Glu45 sets a negative charge among the leucines of a helical stretch in the target, an acyl carrier protein from Bacillaceae.Target sequence: MLTKENLLESCLNAIGDLKDIEPSRINMEDKIFADLGFDSLSFLELIVTLEFEFDKEFDYLAHETDDFSVGVLIQKISEGQDK

Starting antibody Fv: VH: EVQLQESGPSLVKPSQTLSLTCSVTGDSRAIQIWSWIRKFPGNKLEYMGYIDQRGFTGYHPSLKSRISITRDTSKNQYYLQLNSVTTEDTATYYCARHLMDYWGQGTSVTVSS VL: DIVLTQSPATLSVTPGDSVSLSCRASQSVSRTLHWYQQKSHESPRLLIKYASQSASGIPSRFSGSGSGTDFTLSINSVETEDFGMYFCQQSHSSPVTFGGGTKLEIK

A model of the two together, with the target as the first chain:
């Protein structure tokens, strides 16, 4: 069940597992690539993990060319699912 | 169903550039990473690098100075270029979709005088 | 680079035997460890993803376990079609690396 709260919790946990960061230390303003050190592979792993957890596809993220924060990522997924 | 097919020369001389093409057909996810992997004699696999749906690439550090991965999305083709080859580059070359759930058939390349 | 050490290098078995293949990582890869099968003259086939999740269409006799540094692929009641090479692969840290493989062969 995808809600903004459930997505945030799952996203922080997945980031923490992938980057070895305590979830409580991840800030909404942290940039996925620049601040949290993701590359294309780790970003795909994050997305696949969340897609598996919520049984959804987030293909609308494919066209994003700029870095974005954790908070913006949550917003983009929440807005993409409202269709 | 996604299908991948590698193509290119089977024989390349030392110091030349190896150029391979991966042709992809079938439905695919919009968030994709396309990878090149090679298998040396003796069953050793090496992940060479990738290109993602945005055109960003990542390369194995040992190859970074001589590898290039590019794409033509209108043809759904992905290209490997490996410069300055030696006999140690003799291998079977594969393209694959990450999580490497789809692999091409592989193409055998020999580097010899 | 994360080194994946597979053991044994060769495992000789009779069809019907149950076997376990080991993959040990030089540092933690969490659960981001995958298993592939490659038969002679074929391309690799994904068997297990994320340590324990079966890939689409894979027989239930294949299962995976582990996290961190120690991983196991189990084949319950080996069939004649299962003979070939088995590789583990991690994608937790760049560069992506593969194990050296385990050859499963008929005794």

All structures and binding outcomes here are computed, and none comes from an experiment. Numbering is sequential along each chain. Antibody residues are marked heavy or light, and unmarked residues belong to the target.

At the start, heavy His98 and light Ser91 hydrogen-bond to Glu45. Heavy Ile31 and heavy Ile33 cover Leu44, while heavy Asp52 hydrogen-bonds to Ser40.

The first variant combines heavy R29S with light Y50L, and I'd call it neutral for predicted binding. In CDR-H1, serine gives up the arginine's salt bridges to Glu51, Glu57 and Asp59. In CDR-L2, leucine only grazes the target, as tyrosine does. New contacts, including light His34 with Glu45 and light Lys49 with Val48, may offset the losses. The starting design remains the current lead.

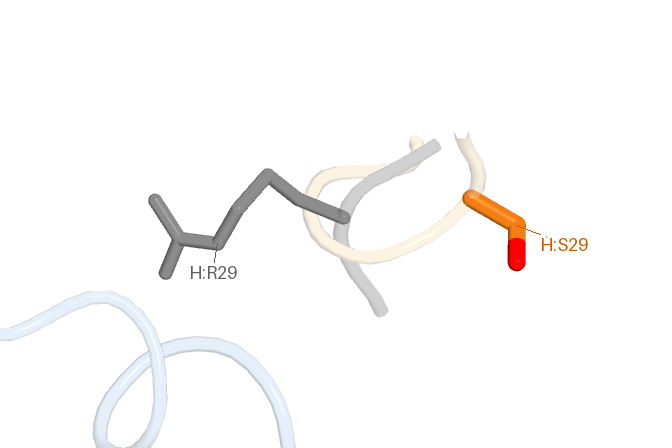
Heavy R29S, with the old binder overlaid on the new pose, the old side chain gray and the new orange; target residues, blue in close-ups, are too distant to appear. Only one of the repeated predictions is pictured each time, with dashes for its possible hydrogen bonds; a bond that most other predictions lack is treated as absent in the text.

Heavy I31N, applied to this binder, yields a looser predicted binder. The CDR-H1 isoleucine rests against Leu44, Asp59, Leu61 and Ala62, whereas asparagine merely brushes His63. A polar amide probably suits this largely nonpolar patch poorly, and the substitution is dropped.

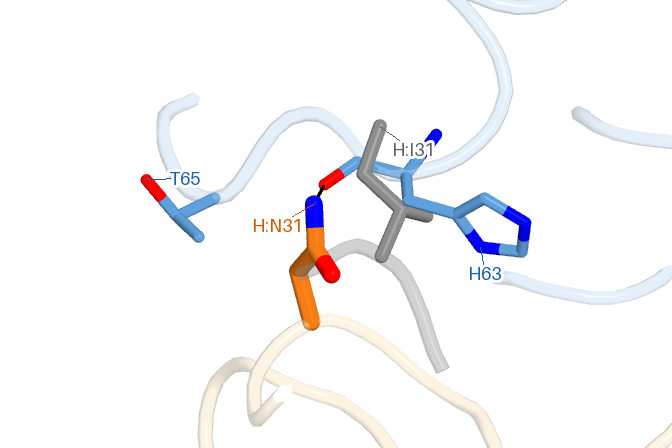
Heavy I31N near target His63 and Thr65, with the old binder overlaid on the new pose.

With heavy I31T, modelled engagement is reduced relative to the current lead. Threonine hydrogen-bonds to His63 and the Ala62 backbone but leaves Leu44. The pose shifts, and heavy Arg29 loses its salt bridges to Glu51 and Glu57. The new polar bonds apparently cannot replace the hydrophobic contact, so isoleucine stays.

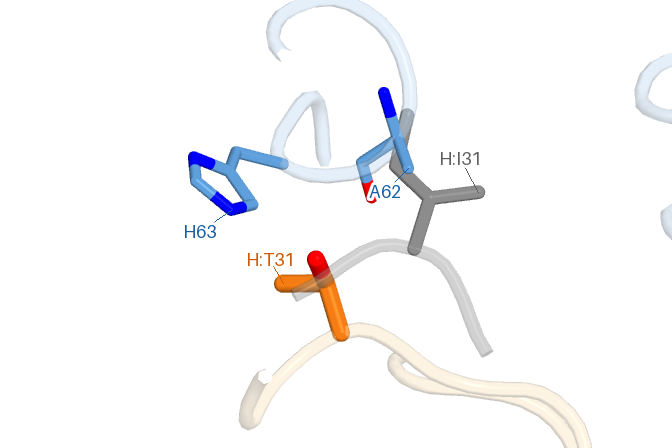
Heavy I31T near target Ala62 and His63, with the old binder overlaid on the new pose.

I'd call heavy I31L with light T32I a winner for predicted binding. The leucine keeps Leu44 and Ala62 and trades packing against Asp59 and Leu61 for Ile47. In CDR-L1, isoleucine settles against Leu18, which threonine only skims. Light His92 also gains a hydrogen bond to the Asp17 backbone, and heavy Arg54 one to Ser40. Better nonpolar fit at either site could be responsible, and both substitutions enter the current lead.

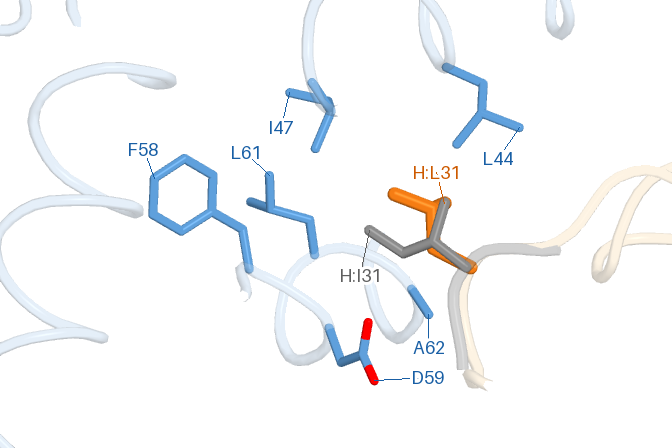
Heavy I31L among target Leu44, Ile47, Asp59, Leu61 and Ala62.

Light S91D yields a binder predicted to match the current lead. The CDR-L3 serine hydrogen-bonds to Glu45, while aspartate puts a like charge beside it, and light-chain contacts with Asp17 and Val48 lapse. These changes look unfavorable and do not explain the even result. Serine is retained.

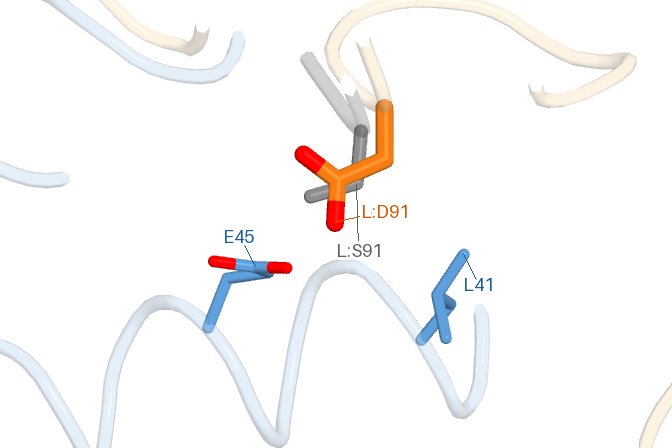
Light S91D beside target Leu41 and Glu45.

The computed effect of heavy I33L is improved engagement. Both isomers lie against Ser40, Leu41 and Leu44 from CDR-H1, and the hydrogen bond from heavy Arg54 to Ser40 disappears, so the contacts offer no clear cause. Leucine branches farther from the backbone and may fit the helix more comfortably. It joins the current lead.

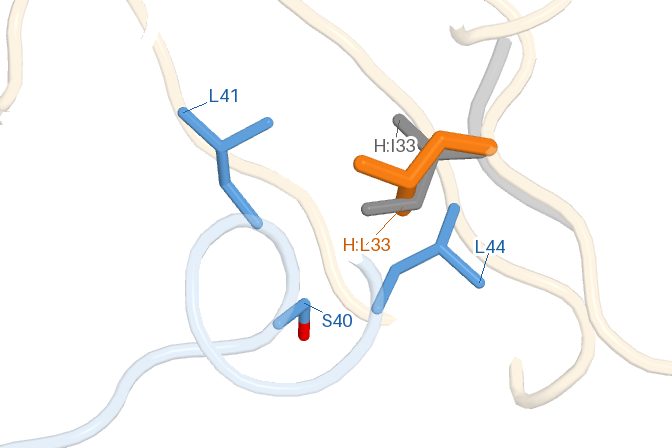
Heavy I33L beside target Ser40, Leu41 and Leu44.

I'd call light Y50S neutral for predicted binding. In the current lead, this tyrosine hydrogen-bonds to Glu45 and leans on Val48, whereas serine hardly reaches Thr49. Light His34 and heavy Leu99 pick up contacts with Glu45, as they do in the variant with leucine here, which suggests that neighbors can compensate for the ring. Tyrosine stays.

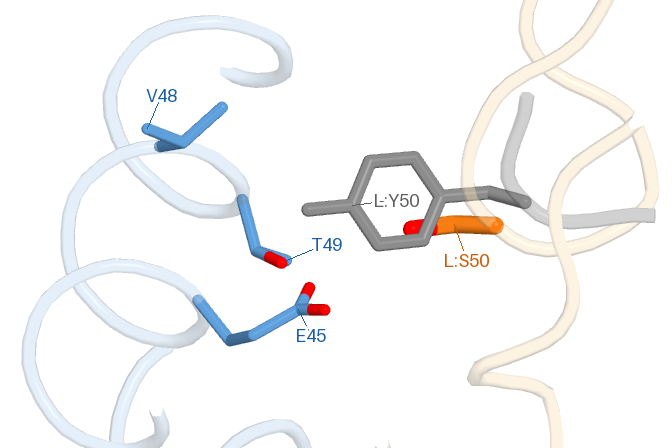
Light Y50S near target Glu45, Val48 and Thr49.

Heavy D52Y, applied to the current lead, yields a far looser predicted binder. The CDR-H2 aspartate hydrogen-bonds to Ser40. Tyrosine still touches Ser40 and reaches Phe43, but the bond is gone. This spot seems to need a compact hydrogen-bond acceptor more than extra nonpolar surface, and aspartate is kept.

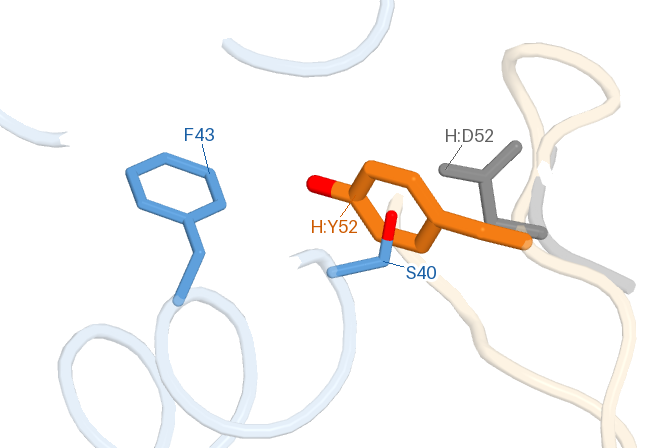
Heavy D52Y beside target Ser40 and Phe43.

With heavy Q32F, predicted engagement falls. The CDR-H1 glutamine only grazes Leu44, and phenylalanine finds no lasting partner. Nearby, heavy Ala30 loses its backbone hydrogen bond to Asp59, so the bulky ring may disturb the loop. The variant is set aside.

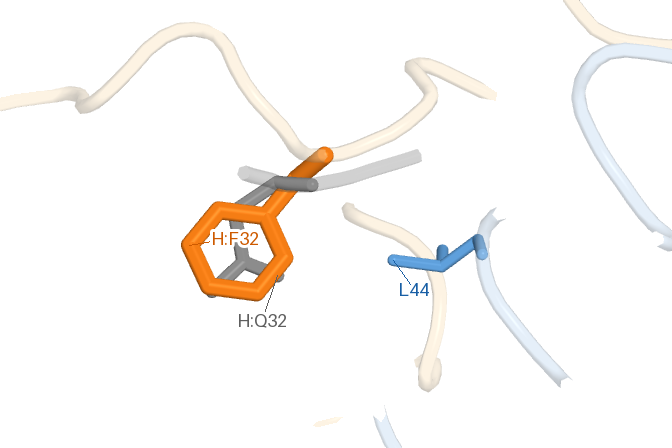
Heavy Q32F near target Leu44.

I'd call heavy L31V with heavy R54T a loser for predicted binding. Valine holds Leu44 and Ala62 but no longer reaches Ile47. In CDR-H2, threonine gives up the arginine's glancing contacts with Ser40, Ala62, Glu64 and Thr65. The shorter reach of valine is a plausible cause, though the two effects cannot be separated. Neither substitution is kept.

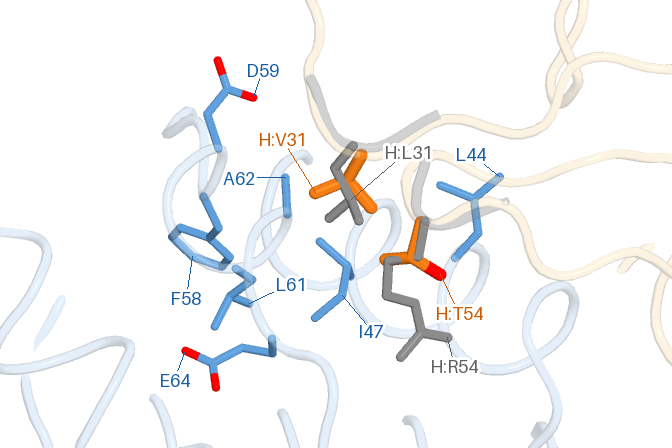
Heavy L31V and heavy R54T with target Leu44, Ile47, Ala62 and Glu64.

Light H92R yields a tighter binder in the model. Like histidine, the CDR-L3 arginine hydrogen-bonds to the backbone of Asp17 and Leu18 and rests on Leu18. It adds a salt bridge to Asp20, while hydrogen bonds form from light Ser30 to Asp17 and from the heavy Leu31 backbone to Asp59. A long, positive side chain likely suits this acidic edge, and the variant becomes the current lead.

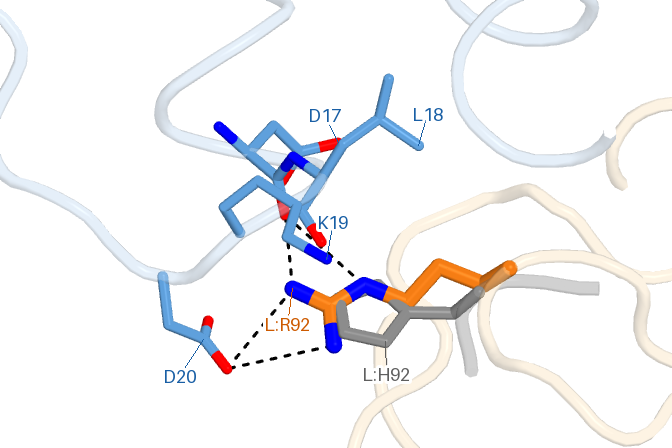
Light H92R beside target Asp17, Leu18, Lys19 and Asp20.

The joint effect of heavy R54D and heavy F56Y is reduced predicted engagement. Both CDR-H2 positions only skim the target before and after, so direct contacts explain little. One possibility is that aspartate near Glu64 is repelled by an already acidic surface. The current lead is unchanged.

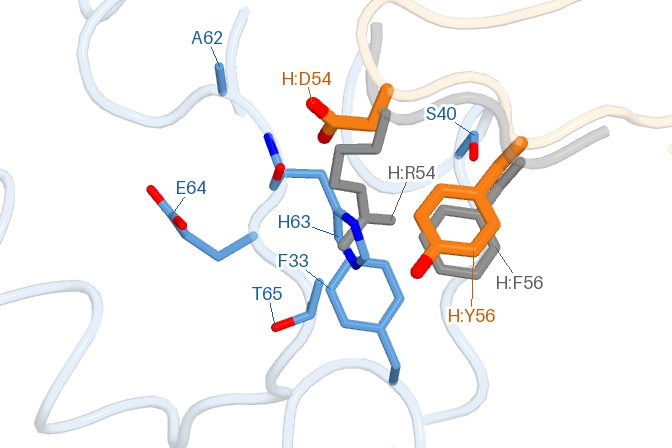
Heavy R54D and heavy F56Y near target Ser40, His63, Glu64 and Thr65.

I'd call heavy Y50I with light S94R a loser for predicted binding, by a wide margin. In CDR-H2, isoleucine loses the tyrosine's packing against Ser40. In CDR-L3, arginine exchanges the serine's hydrogen bond to Asp39 for a salt bridge to Glu45. Heavy His98 loses its bond to Glu45, and heavy Leu31 its backbone bond to Asp59. Either substitution could drive the decline, and both are discarded.

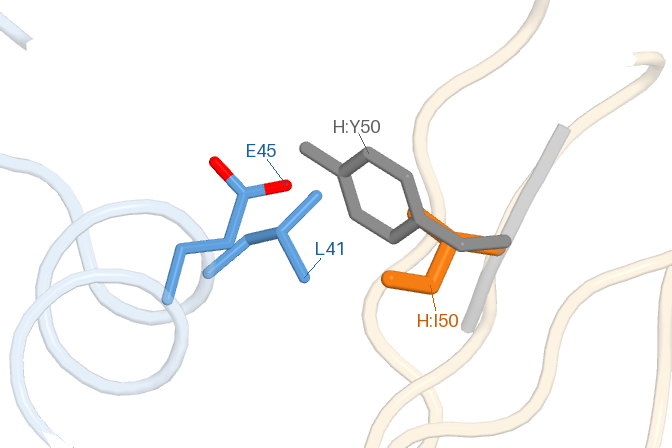
Heavy Y50I near target Leu41 and Glu45, with the old binder overlaid on the new pose.

Light I32R, applied to the current lead, is predicted to tighten binding. By now the CDR-L1 isoleucine makes only faint contact with Leu18 and Glu45. Arginine forms salt bridges with Asp17 and Glu45, lies along Leu18 and hydrogen-bonds to Thr49. Its nonpolar stem and charged tip appear to match this mixed surface, and it is carried forward.

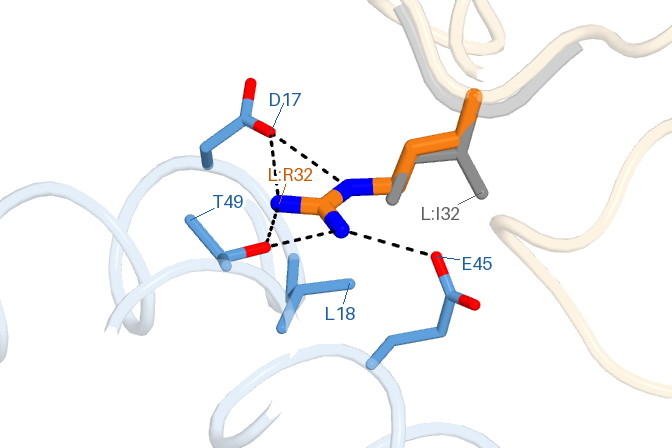
Light I32R among target Asp17, Leu18, Glu45 and Thr49.

With light R32Y, modelled engagement is comparable to the current lead. Tyrosine loses the salt bridges but packs against Leu18 and Glu45 and keeps the hydrogen bond to Thr49. Reach and a polar tip may therefore matter more here than charge itself. Arginine stays.

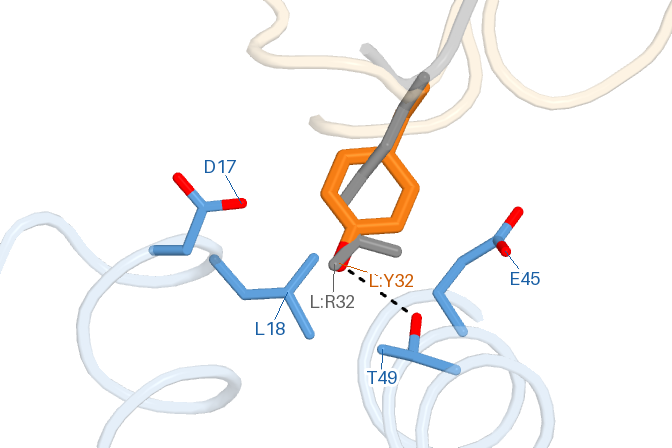
Light R32Y among target Asp17, Leu18, Glu45 and Thr49.

The best design carries heavy I31L, heavy I33L, light T32R and light H92R. It is predicted to bind far better than the start, with a confidently modelled interface.

Final sequence: VH: EVQLQESGPSLVKPSQTLSLTCSVTGDSRALQLWSWIRKFPGNKLEYMGYIDQRGFTGYHPSLKSRISITRDTSKNQYYLQLNSVTTEDTATYYCARHLMDYWGQGTSVTVSS VL: DIVLTQSPATLSVTPGDSVSLSCRASQSVSRRLHWYQQKSHESPRLLIKYASQSASGIPSRFSGSGSGTDFTLSINSVETEDFGMYFCQQSRSSPVTFGGGTKLEIK

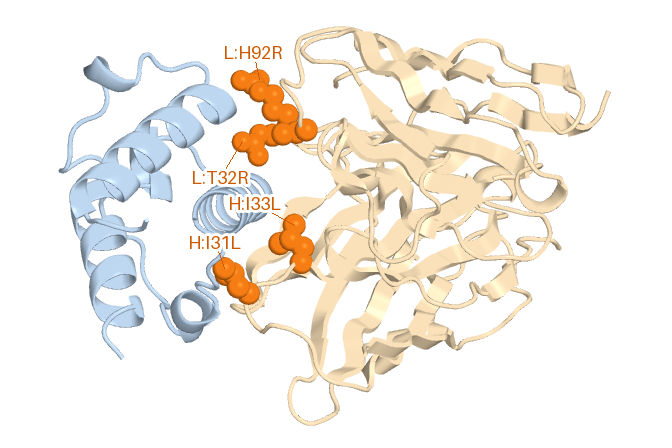
The final complex, with the target pale blue, the binder pale orange and side chains that differ from the start as orange spheres.

The predictions favor aliphatic side chains over the Leu44 patch, with leucine the best tried at heavy 31, where it reaches Ile47, and at heavy 33. They favor keeping heavy Asp52 on Ser40 and, less certainly, heavy Tyr50 beside it and light Ser94 on Asp39. Light 32 does best with a long side chain that covers Leu18 and bonds to Thr49, either arginine or tyrosine. Arginine is preferred at light 92, where the final model retains its bond to the Asp17 backbone, though not the salt bridge to Asp20.

Heavy 29, light 50 and light 91 appear more tolerant. The predictions argue against small polar residues at heavy 31 and aromatic rings at heavy 32 or heavy 52. On the weaker evidence of paired substitutions, they also argue against shortening heavy Leu31 or replacing heavy Arg54.